# Side-chain edits in a minibinder against a Streptomyces thioredoxin family protein

An arginine on a helix of the target, a thioredoxin family protein from Streptomyces, was the most distinctive residue of the binding site: the starting design engaged it through charge, hydrogen bonding and nonpolar packing at once. All structures and binding outcomes described here were predicted by computation, and none came from an assay.

Target sequence: MIQVTSSEQYGELLNAEPKVIAMFTAGWCAPAKAITPEFESLSTQYETVAFLSIDIDTNEEVAGQYGASVLPMFIALREGQKVGTLKGADREGLRRMVRVFAAS

Starting design, a 90-residue minibinder: SEETRRAAERRAEDSYPAFDEVLEEHGGDEETAFLAVIAALFGEEGDKYAEYVERNGYSEDAYRAHQEFLDLLADIFLEKVKAHVAAKRQ

Backbone model:
């Protein structure tokens, strides 16, 4: 799991990685913090997918780009193009999103 | 459950026309089209489940059936898409 620290880094990762899943999170959001261990576990299981953690308080431009109004929010991107969105701390939904995305 | 599988099969079958449209929009990129359609299906079915819970309250059995349905829908739809693509090559 990669913690994003700038919009420049985010752009570089999207250019470098064919499959990306980005989790939008915040330190004050208990549901987002509670699901983070699952996101990390999936990142070690699906090595063909780059897993990004994006704190909305330190990455306002990226968060604004995707309208991260519900946290946690997960976005799947293929070659930089958004192809899926999951809103909320839905562990089963997250596992399914990752499995389907990695297999496609 | 067999009932859940049949429901997932019907839902997947109903989505083939949408898949063909999305596939054309993406220049024949099957993976992108599949991901776009399955994401829309998950959103729609999630909304239906949320409405069900609002009306009927939470049930562990209903929750597990919903999760099984989504898993089956994903697997069945992926299988059908692969078969659809293979048929076009002939």
């Amino acid at each position: 799991m990669i913690q994003v620290t700038s919009s420049e880094q985010y752009g570089e990762l999207l250019n470098a990685e064919p499959k990306v899943i980005a989790m939008f999170t915040a330190g004050w959001c208990a549901p987002a913090k509670a699901i983070t261990p699952e996101f990390e576990s999936l990142s070690t299981q699906y090595e063909t997918v780059a897993f990004l953690s994006i704190d909305i308080d330190t990455n306002e431009e990226v968060a604004g780009q995707y309208g991260a109004s519900v946290l946690p929010m997960f976005i799947a991107l293929r070659e930089g193009q958004k192809v899926g969105t999951l809103k909320g701390a839905d562990r089963e939904g997250l596992r399914r999103m990752v499995r389907v995305f990695a297999a496609s | 459950s067999e009932e859940t599988r049949r429901a997932a099969e019907r839902r997947a079958e109903d989505s083939y026309p949408a898949f063909d449209e999305v596939l054309e929009e993406h220049g024949g990129d099957e993976e992108t089209a599949f991901l776009a359609v399955i994401a829309a299906l998950f959103g729609e079915e999630g909304d239906k489940y949320a409405e069900y819970v609002e009306r009927n309250g939470y049930s562990e059995d209903a929750y597990r059936a919903h999760q099984e349905f989504l898993d089956l829908l994903a697997d069945i739809f992926l299988e059908k898409v692969k078969a659809h693509v293979a048929a076009k090559r002939q």

That arginine, R96, lay against binder F42 and L70, was hydrogen-bonded by Q67 and formed a salt bridge with D71. Binder D71 and D75 paired with nearby target R99. On binder helix 2, F34 and L35 covered a largely nonpolar patch of target V83, V100, F101 and S104, while binder D29, E31 and T32 gathered around target R78. Each design below was made from, and compared with, the best so far, called the working design.

## E31N and L70Y

With E31N and L70Y, computed binding went down. Binder E31 had formed a salt bridge with target R78 and rested against S104, while L70, on helix 3, had lain against target R96. The edits removed a charge and introduced a bulky ring, but the complex could not be modelled reliably, leaving the cause open.

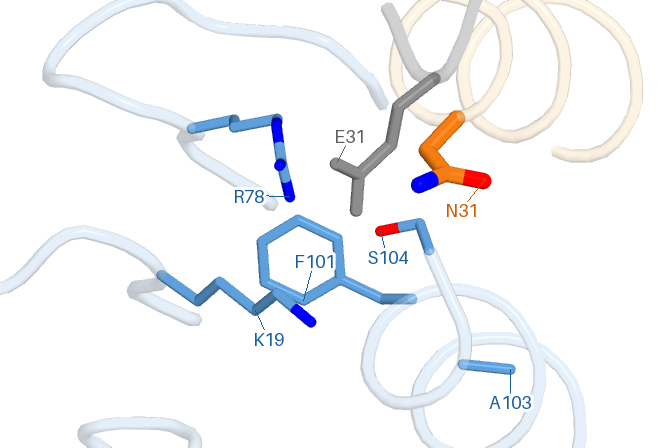
Binder edit E31N, with the old side chain in gray, the new one in orange and target residues, including K19, R78 and S104, in blue. Only one of the repeated predictions is pictured each time, with dashes for its possible hydrogen bonds; a bond that most other predictions lack is treated as absent in the text.

## E31D

E31D alone left computed binding about level. Aspartate retained the salt bridge to target R78 and the packing against R78 and S104, suggesting that a shorter acid could reach the same partners. The starting sequence remained the working design.

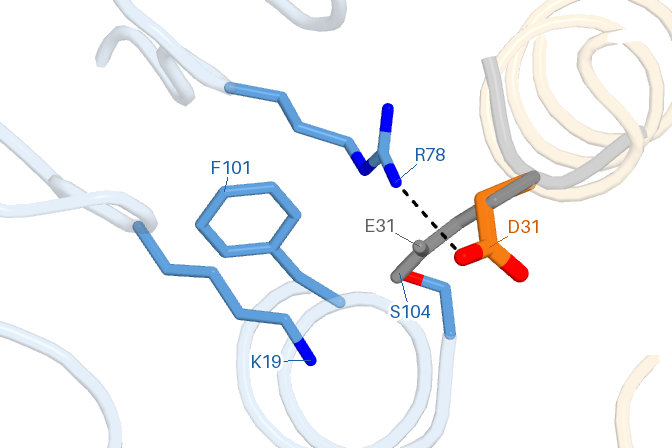
Binder edit E31D beside target K19, R78, F101 and S104.

## A36I and S59D

A36I and S59D together sent computed binding up sharply. On helix 2, A36 had made no lasting contact, whereas the larger isoleucine reached target V83. Binder H26 also gained a hydrogen bond to target Q81. Loop position 59 engaged the target with neither side chain, so added nonpolar packing was the likelier explanation, although the edits were not separated. Both entered the working design.

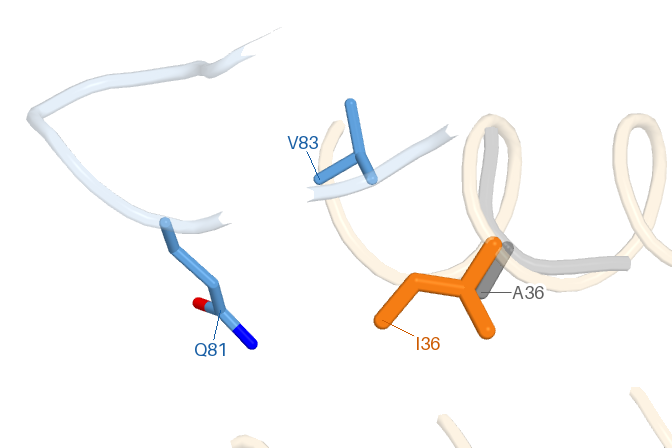
Binder edit A36I with target Q81 and V83.

## F34N

Computed binding went down with F34N. The phenylalanine on helix 2 had rested on target V100, but the smaller, polar asparagine found no stable partner. The backbone hydrogen bond between binder Q67 and target R96 also disappeared, suggesting that the ring helped to seat neighbouring parts of the interface. F34 was kept.

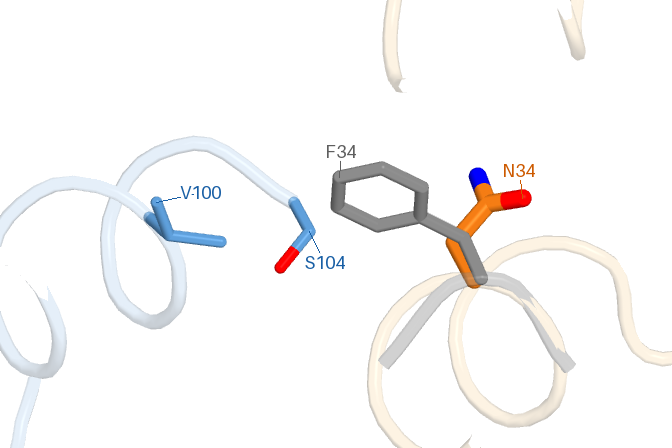
Binder edit F34N near target V100 and S104.

## P17D and I38V

The design carrying P17D and I38V showed a large drop in computed binding. Position 17, on helix 1, had no persistent target contact before or after, and both residues at position 38 only grazed target V100. Binder L35 even gained packing against V100. The contacts did not explain the loss, and neither edit was retained.

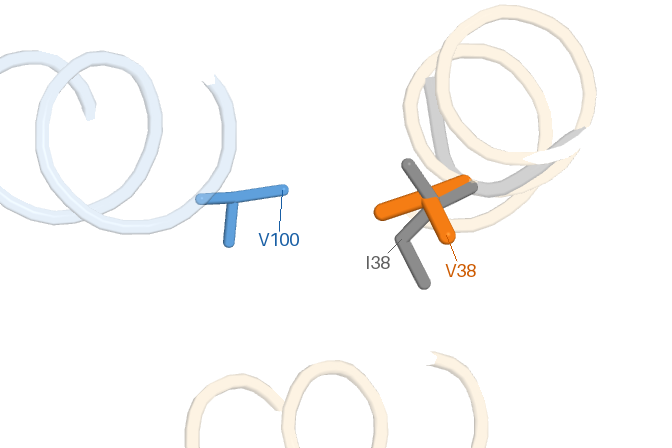
Binder edit I38V next to target V100.

## D29W and D71E

When D29W was combined with D71E, computed binding fell steeply. Loop residue D29 had paired with target R78, and D71 on helix 3 had bridged target R96 and R99. No dependable arrangement of the complex emerged. Tryptophan removed a charge, while glutamate kept one on a longer side chain, and either could have disturbed the pairing with the arginines.

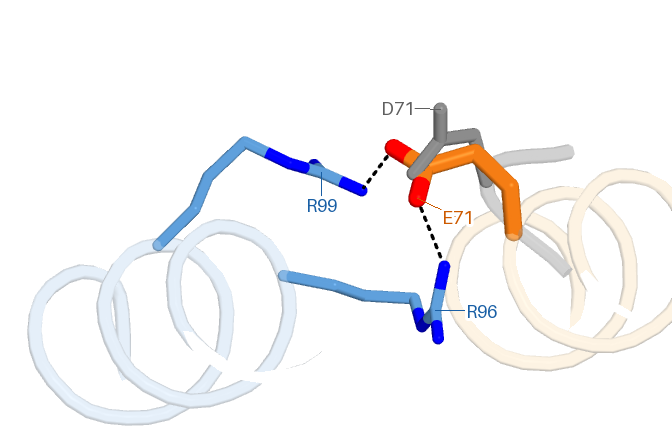
Binder edit D71E with target R96 and R99.

## F34Y and I36W

F34Y with I36W brought computed binding far down. The new rings still lay against target V100 and V83, respectively, but binder H26 lost its hydrogen bond to target Q81. Tryptophan may have been too bulky, or the tyrosine hydroxyl poorly suited to a nonpolar surface. The working design kept F34 and I36.

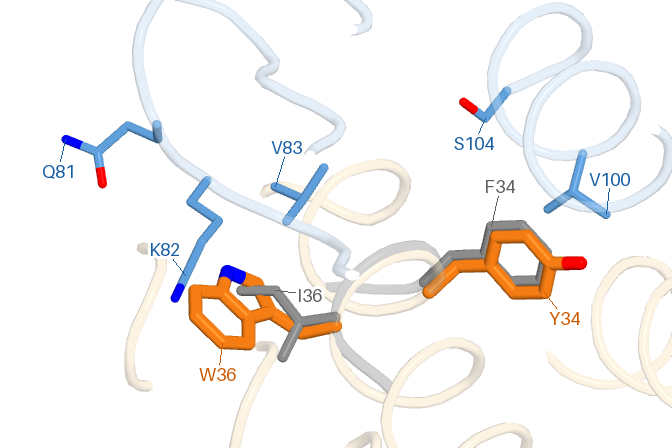
Binder edits I36W and F34Y among target Q81, K82, V83, V100 and S104.

## F42L and A87E

After F42L and A87E, computed binding went down. F42, on helix 2, had spanned target R96 and V100, whereas leucine reached only R96, and the bond from binder H26 to target Q81 was lost. Position 87, late in helix 3, had no regular target partner in either form. Reduced coverage at position 42 was therefore the more plausible cause.

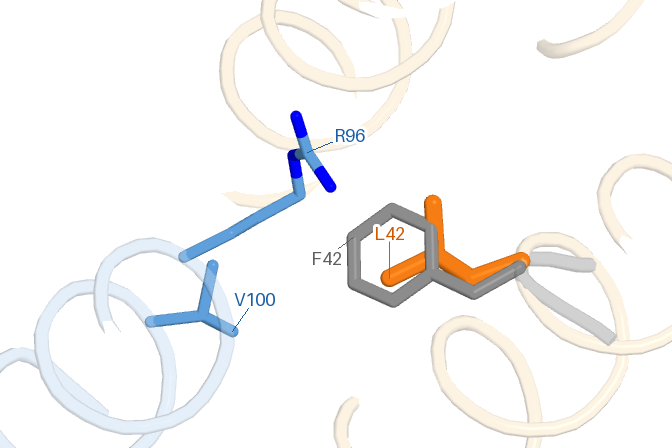
Binder edit F42L beside target R96 and V100.

## F42L and Q67M

Pairing F42L with Q67M lowered computed binding greatly. Q67, on helix 3, had packed against target E92 and hydrogen-bonded to R96. Methionine has a similar size but lacks the amide, so lost hydrogen bonding may have compounded the removal of the F42 ring from target R96 and V100. The binder's placement was too uncertain to confirm this.

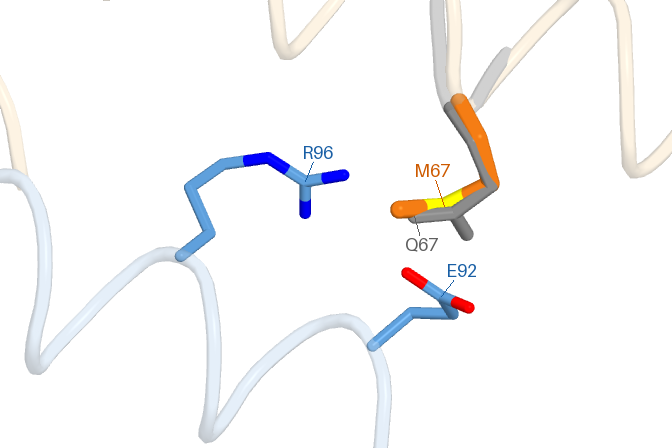
Binder edit Q67M, laid onto the working design's pose, with target E92 and R96.

## Y63W and D71E

Computed binding went far down with Y63W and D71E, and no reliable binding geometry was obtained. Binder Y63 had only brushed target E92, whereas D71 had held salt bridges to R96 and R99. A second large loss involving D71E suggested that the acid's length mattered, although each case included a new tryptophan that could also have been responsible.

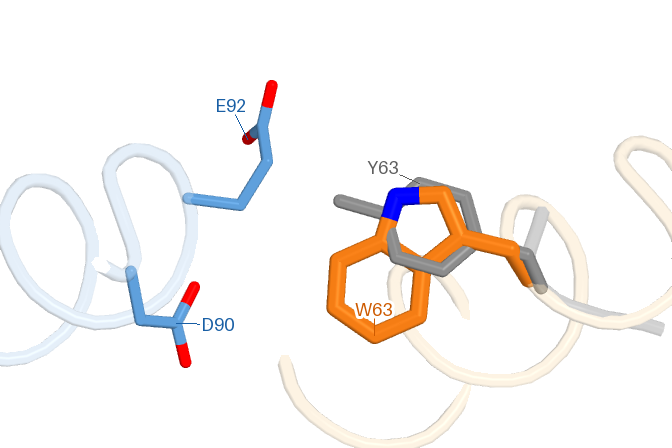
Binder edit Y63W, superimposed on the working design's pose, near target D90 and E92.

## A39T and D75Q

A39T and D75Q produced a large fall in computed binding. On helix 2, A39 had scarcely reached target V83 and G84; threonine hydrogen-bonded to the V83 backbone and lay against G84, and binder L35 gained contact with target V100. Neutral Q75, however, lost the salt bridge to target R99. That loss may have outweighed the gains, or a polar side chain may have suited position 39 poorly.

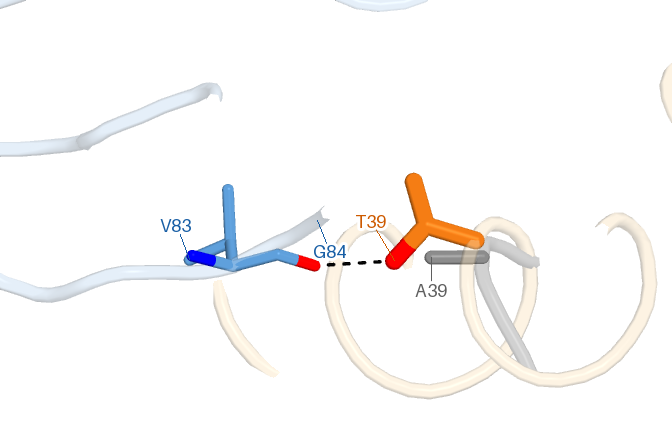
Binder edit A39T with target V83 and G84.

## L35Y and L70D

With L35Y and L70D, computed binding dropped sharply. Binder L35 had nestled among target V83, F101 and S104, and L70 had lain along R96. The new side chains could not be placed with confidence. Tyrosine may have crowded the patch, and aspartate, although opposite in charge to arginine, would offer less nonpolar surface for packing.

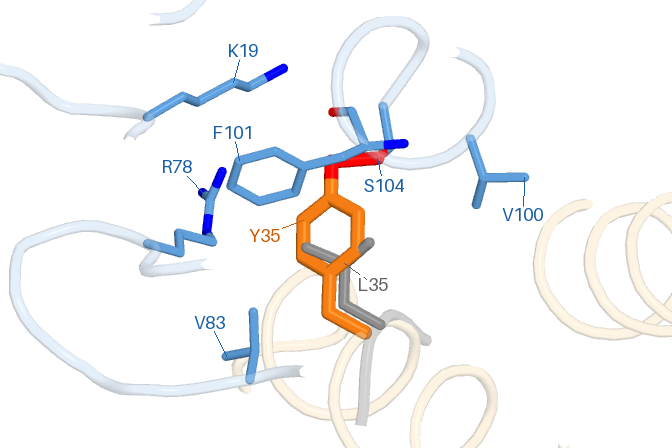
Binder edit L35Y among target residues including R78, V83, V100, F101 and S104.

## E31D and Q67D

Combining E31D with Q67D drove computed binding far down and left the docking uncertain. In the working design, E31 had paired with target K19 and R78 and hydrogen-bonded to S104, while Q67 had engaged target E92 and R96. Because E31D had been neutral in the starting design, suspicion fell on Q67D, which shortened the side chain and would put a negative charge near target E92.

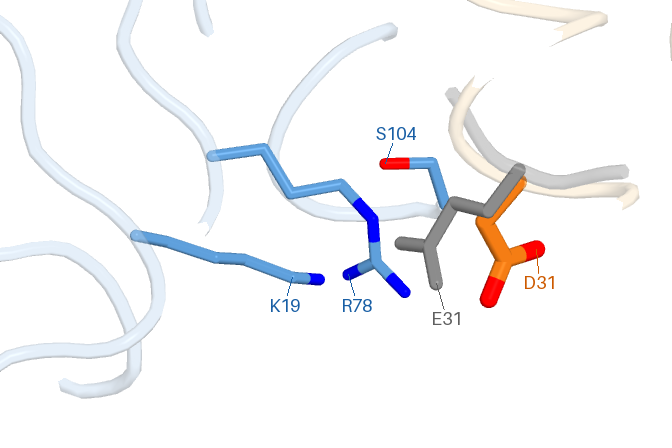
Binder edit E31D near target K19, R78 and S104.

## D29W and Q67D

Computed binding also fell heavily for D29W with Q67D. The edits replaced a partner of target R78 and a partner of E92 and R96, and no trustworthy model of the new contacts resulted. Each had already appeared in a design that fared badly, but neither was examined alone, so their shares remained unknown.

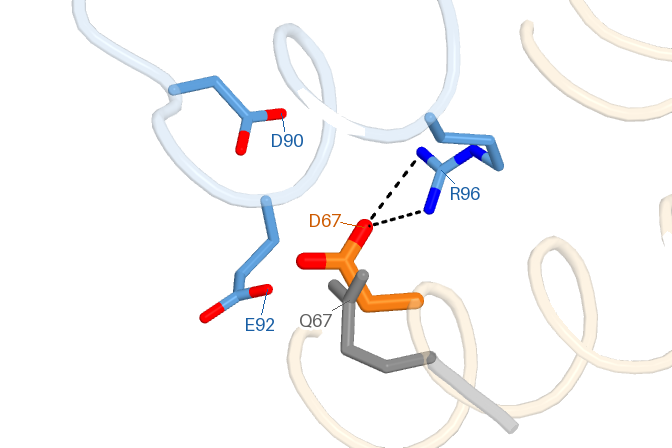
Binder edit Q67D with target D90, E92 and R96.

## I38V and D71Y

A steep decline in computed binding followed I38V and D71Y. Binder I38 had made only glancing contact with target V100, whereas D71 had paired with R96 and R99, salt bridges that uncharged tyrosine could not replace. This was a plausible cause, but the pose was unresolved and I38V had also accompanied an earlier large loss. The working design still carried only A36I and S59D.

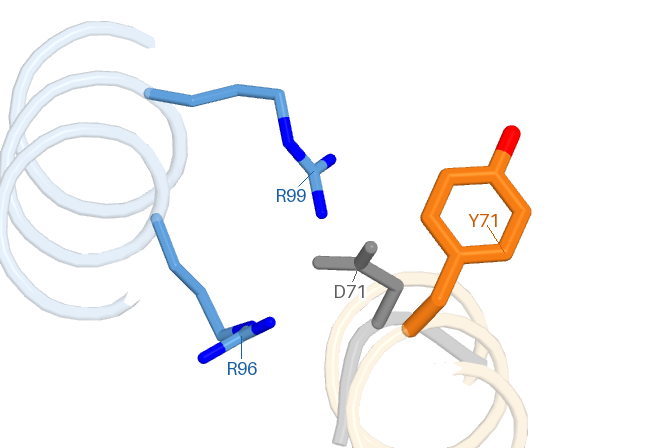
Binder edit D71Y, overlaid on the working design's pose, beside target R96 and R99.

## A39F

A39F on its own raised computed binding greatly. Where alanine had only skimmed target V83 and G84, phenylalanine settled against both and extended to M97, V100 and F101. The ring apparently filled a nonpolar hollow between the target's strand and helix, reaching residues that neither alanine nor threonine had contacted. The edit joined the working design.

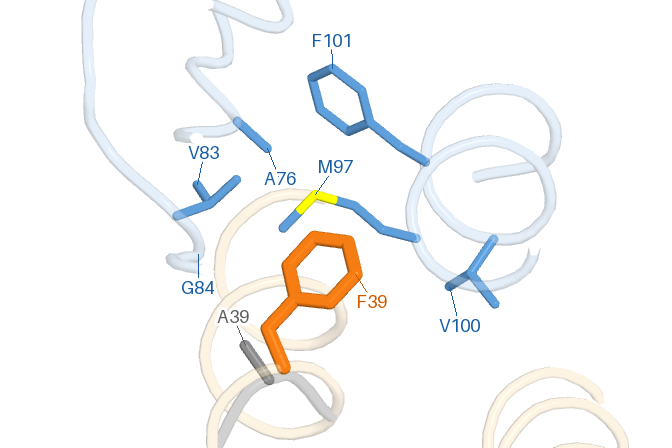
Binder edit A39F among target A76, V83, G84, M97, V100 and F101.

## Y16L and E31T

Computed binding went up with Y16L and E31T. Threonine kept the packing against target R78 and S104 but gave up the salt bridge to R78, so a charge at position 31 appeared dispensable here. Position 16, on helix 1, made no sustained target contact either way. The contacts did not account for the gain, and both edits were carried forward.

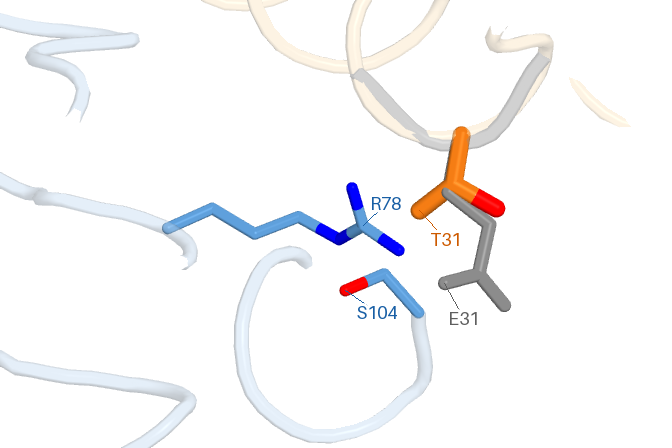
Binder edit E31T with target R78 and S104.

## Y16L, E31T, A36I, A39F and S59D together

The best design overall combined these five edits. Its computed binding was far above that of the starting design, and its interface was predicted with confidence.

Final sequence: SEETRRAAERRAEDSLPAFDEVLEEHGGDETTAFLIVIFALFGEEGDKYAEYVERNGYDEDAYRAHQEFLDLLADIFLEKVKAHVAAKRQ

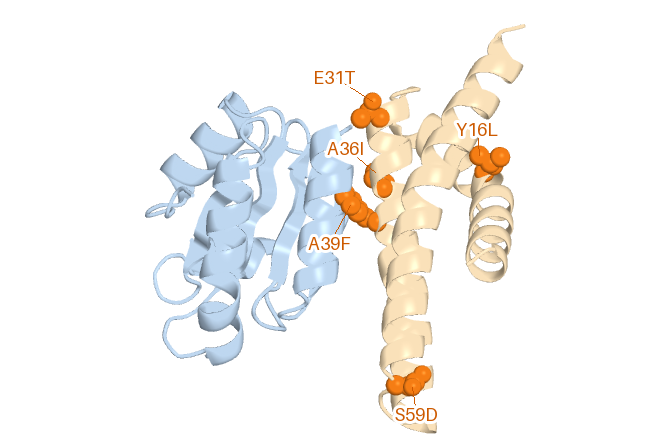
The whole final complex, with the target in pale blue, the binder in pale orange and the side chains that differ from the start as orange spheres.

The predictions favored a binder that covered the nonpolar surface around target V83, M97, V100 and F101. The clearest evidence, from single edits, supported phenylalanine at binder positions 39 and 34. L35, I36 and F42 completed this surface, with support from paired edits only. Bulk alone was not enough, since designs with tyrosine at 34 or 35 or tryptophan at 36 fared poorly.

Around that core, the predictions favored partners for the target's arginines: aspartates at binder positions 71 and 75 for the R96 and R99 pair, a glutamine at 67 and a leucine at 70 for R96, and D29 and T32 for R78. Binder H26 added a hydrogen bond to target Q81, and position 31 accepted either acid or threonine. The changes to avoid, mostly inferred from paired edits, were shrinking the rings at binder positions 34 and 42, replacing Q67 or L70, lengthening D71, and removing the charge at 29, 71 or 75.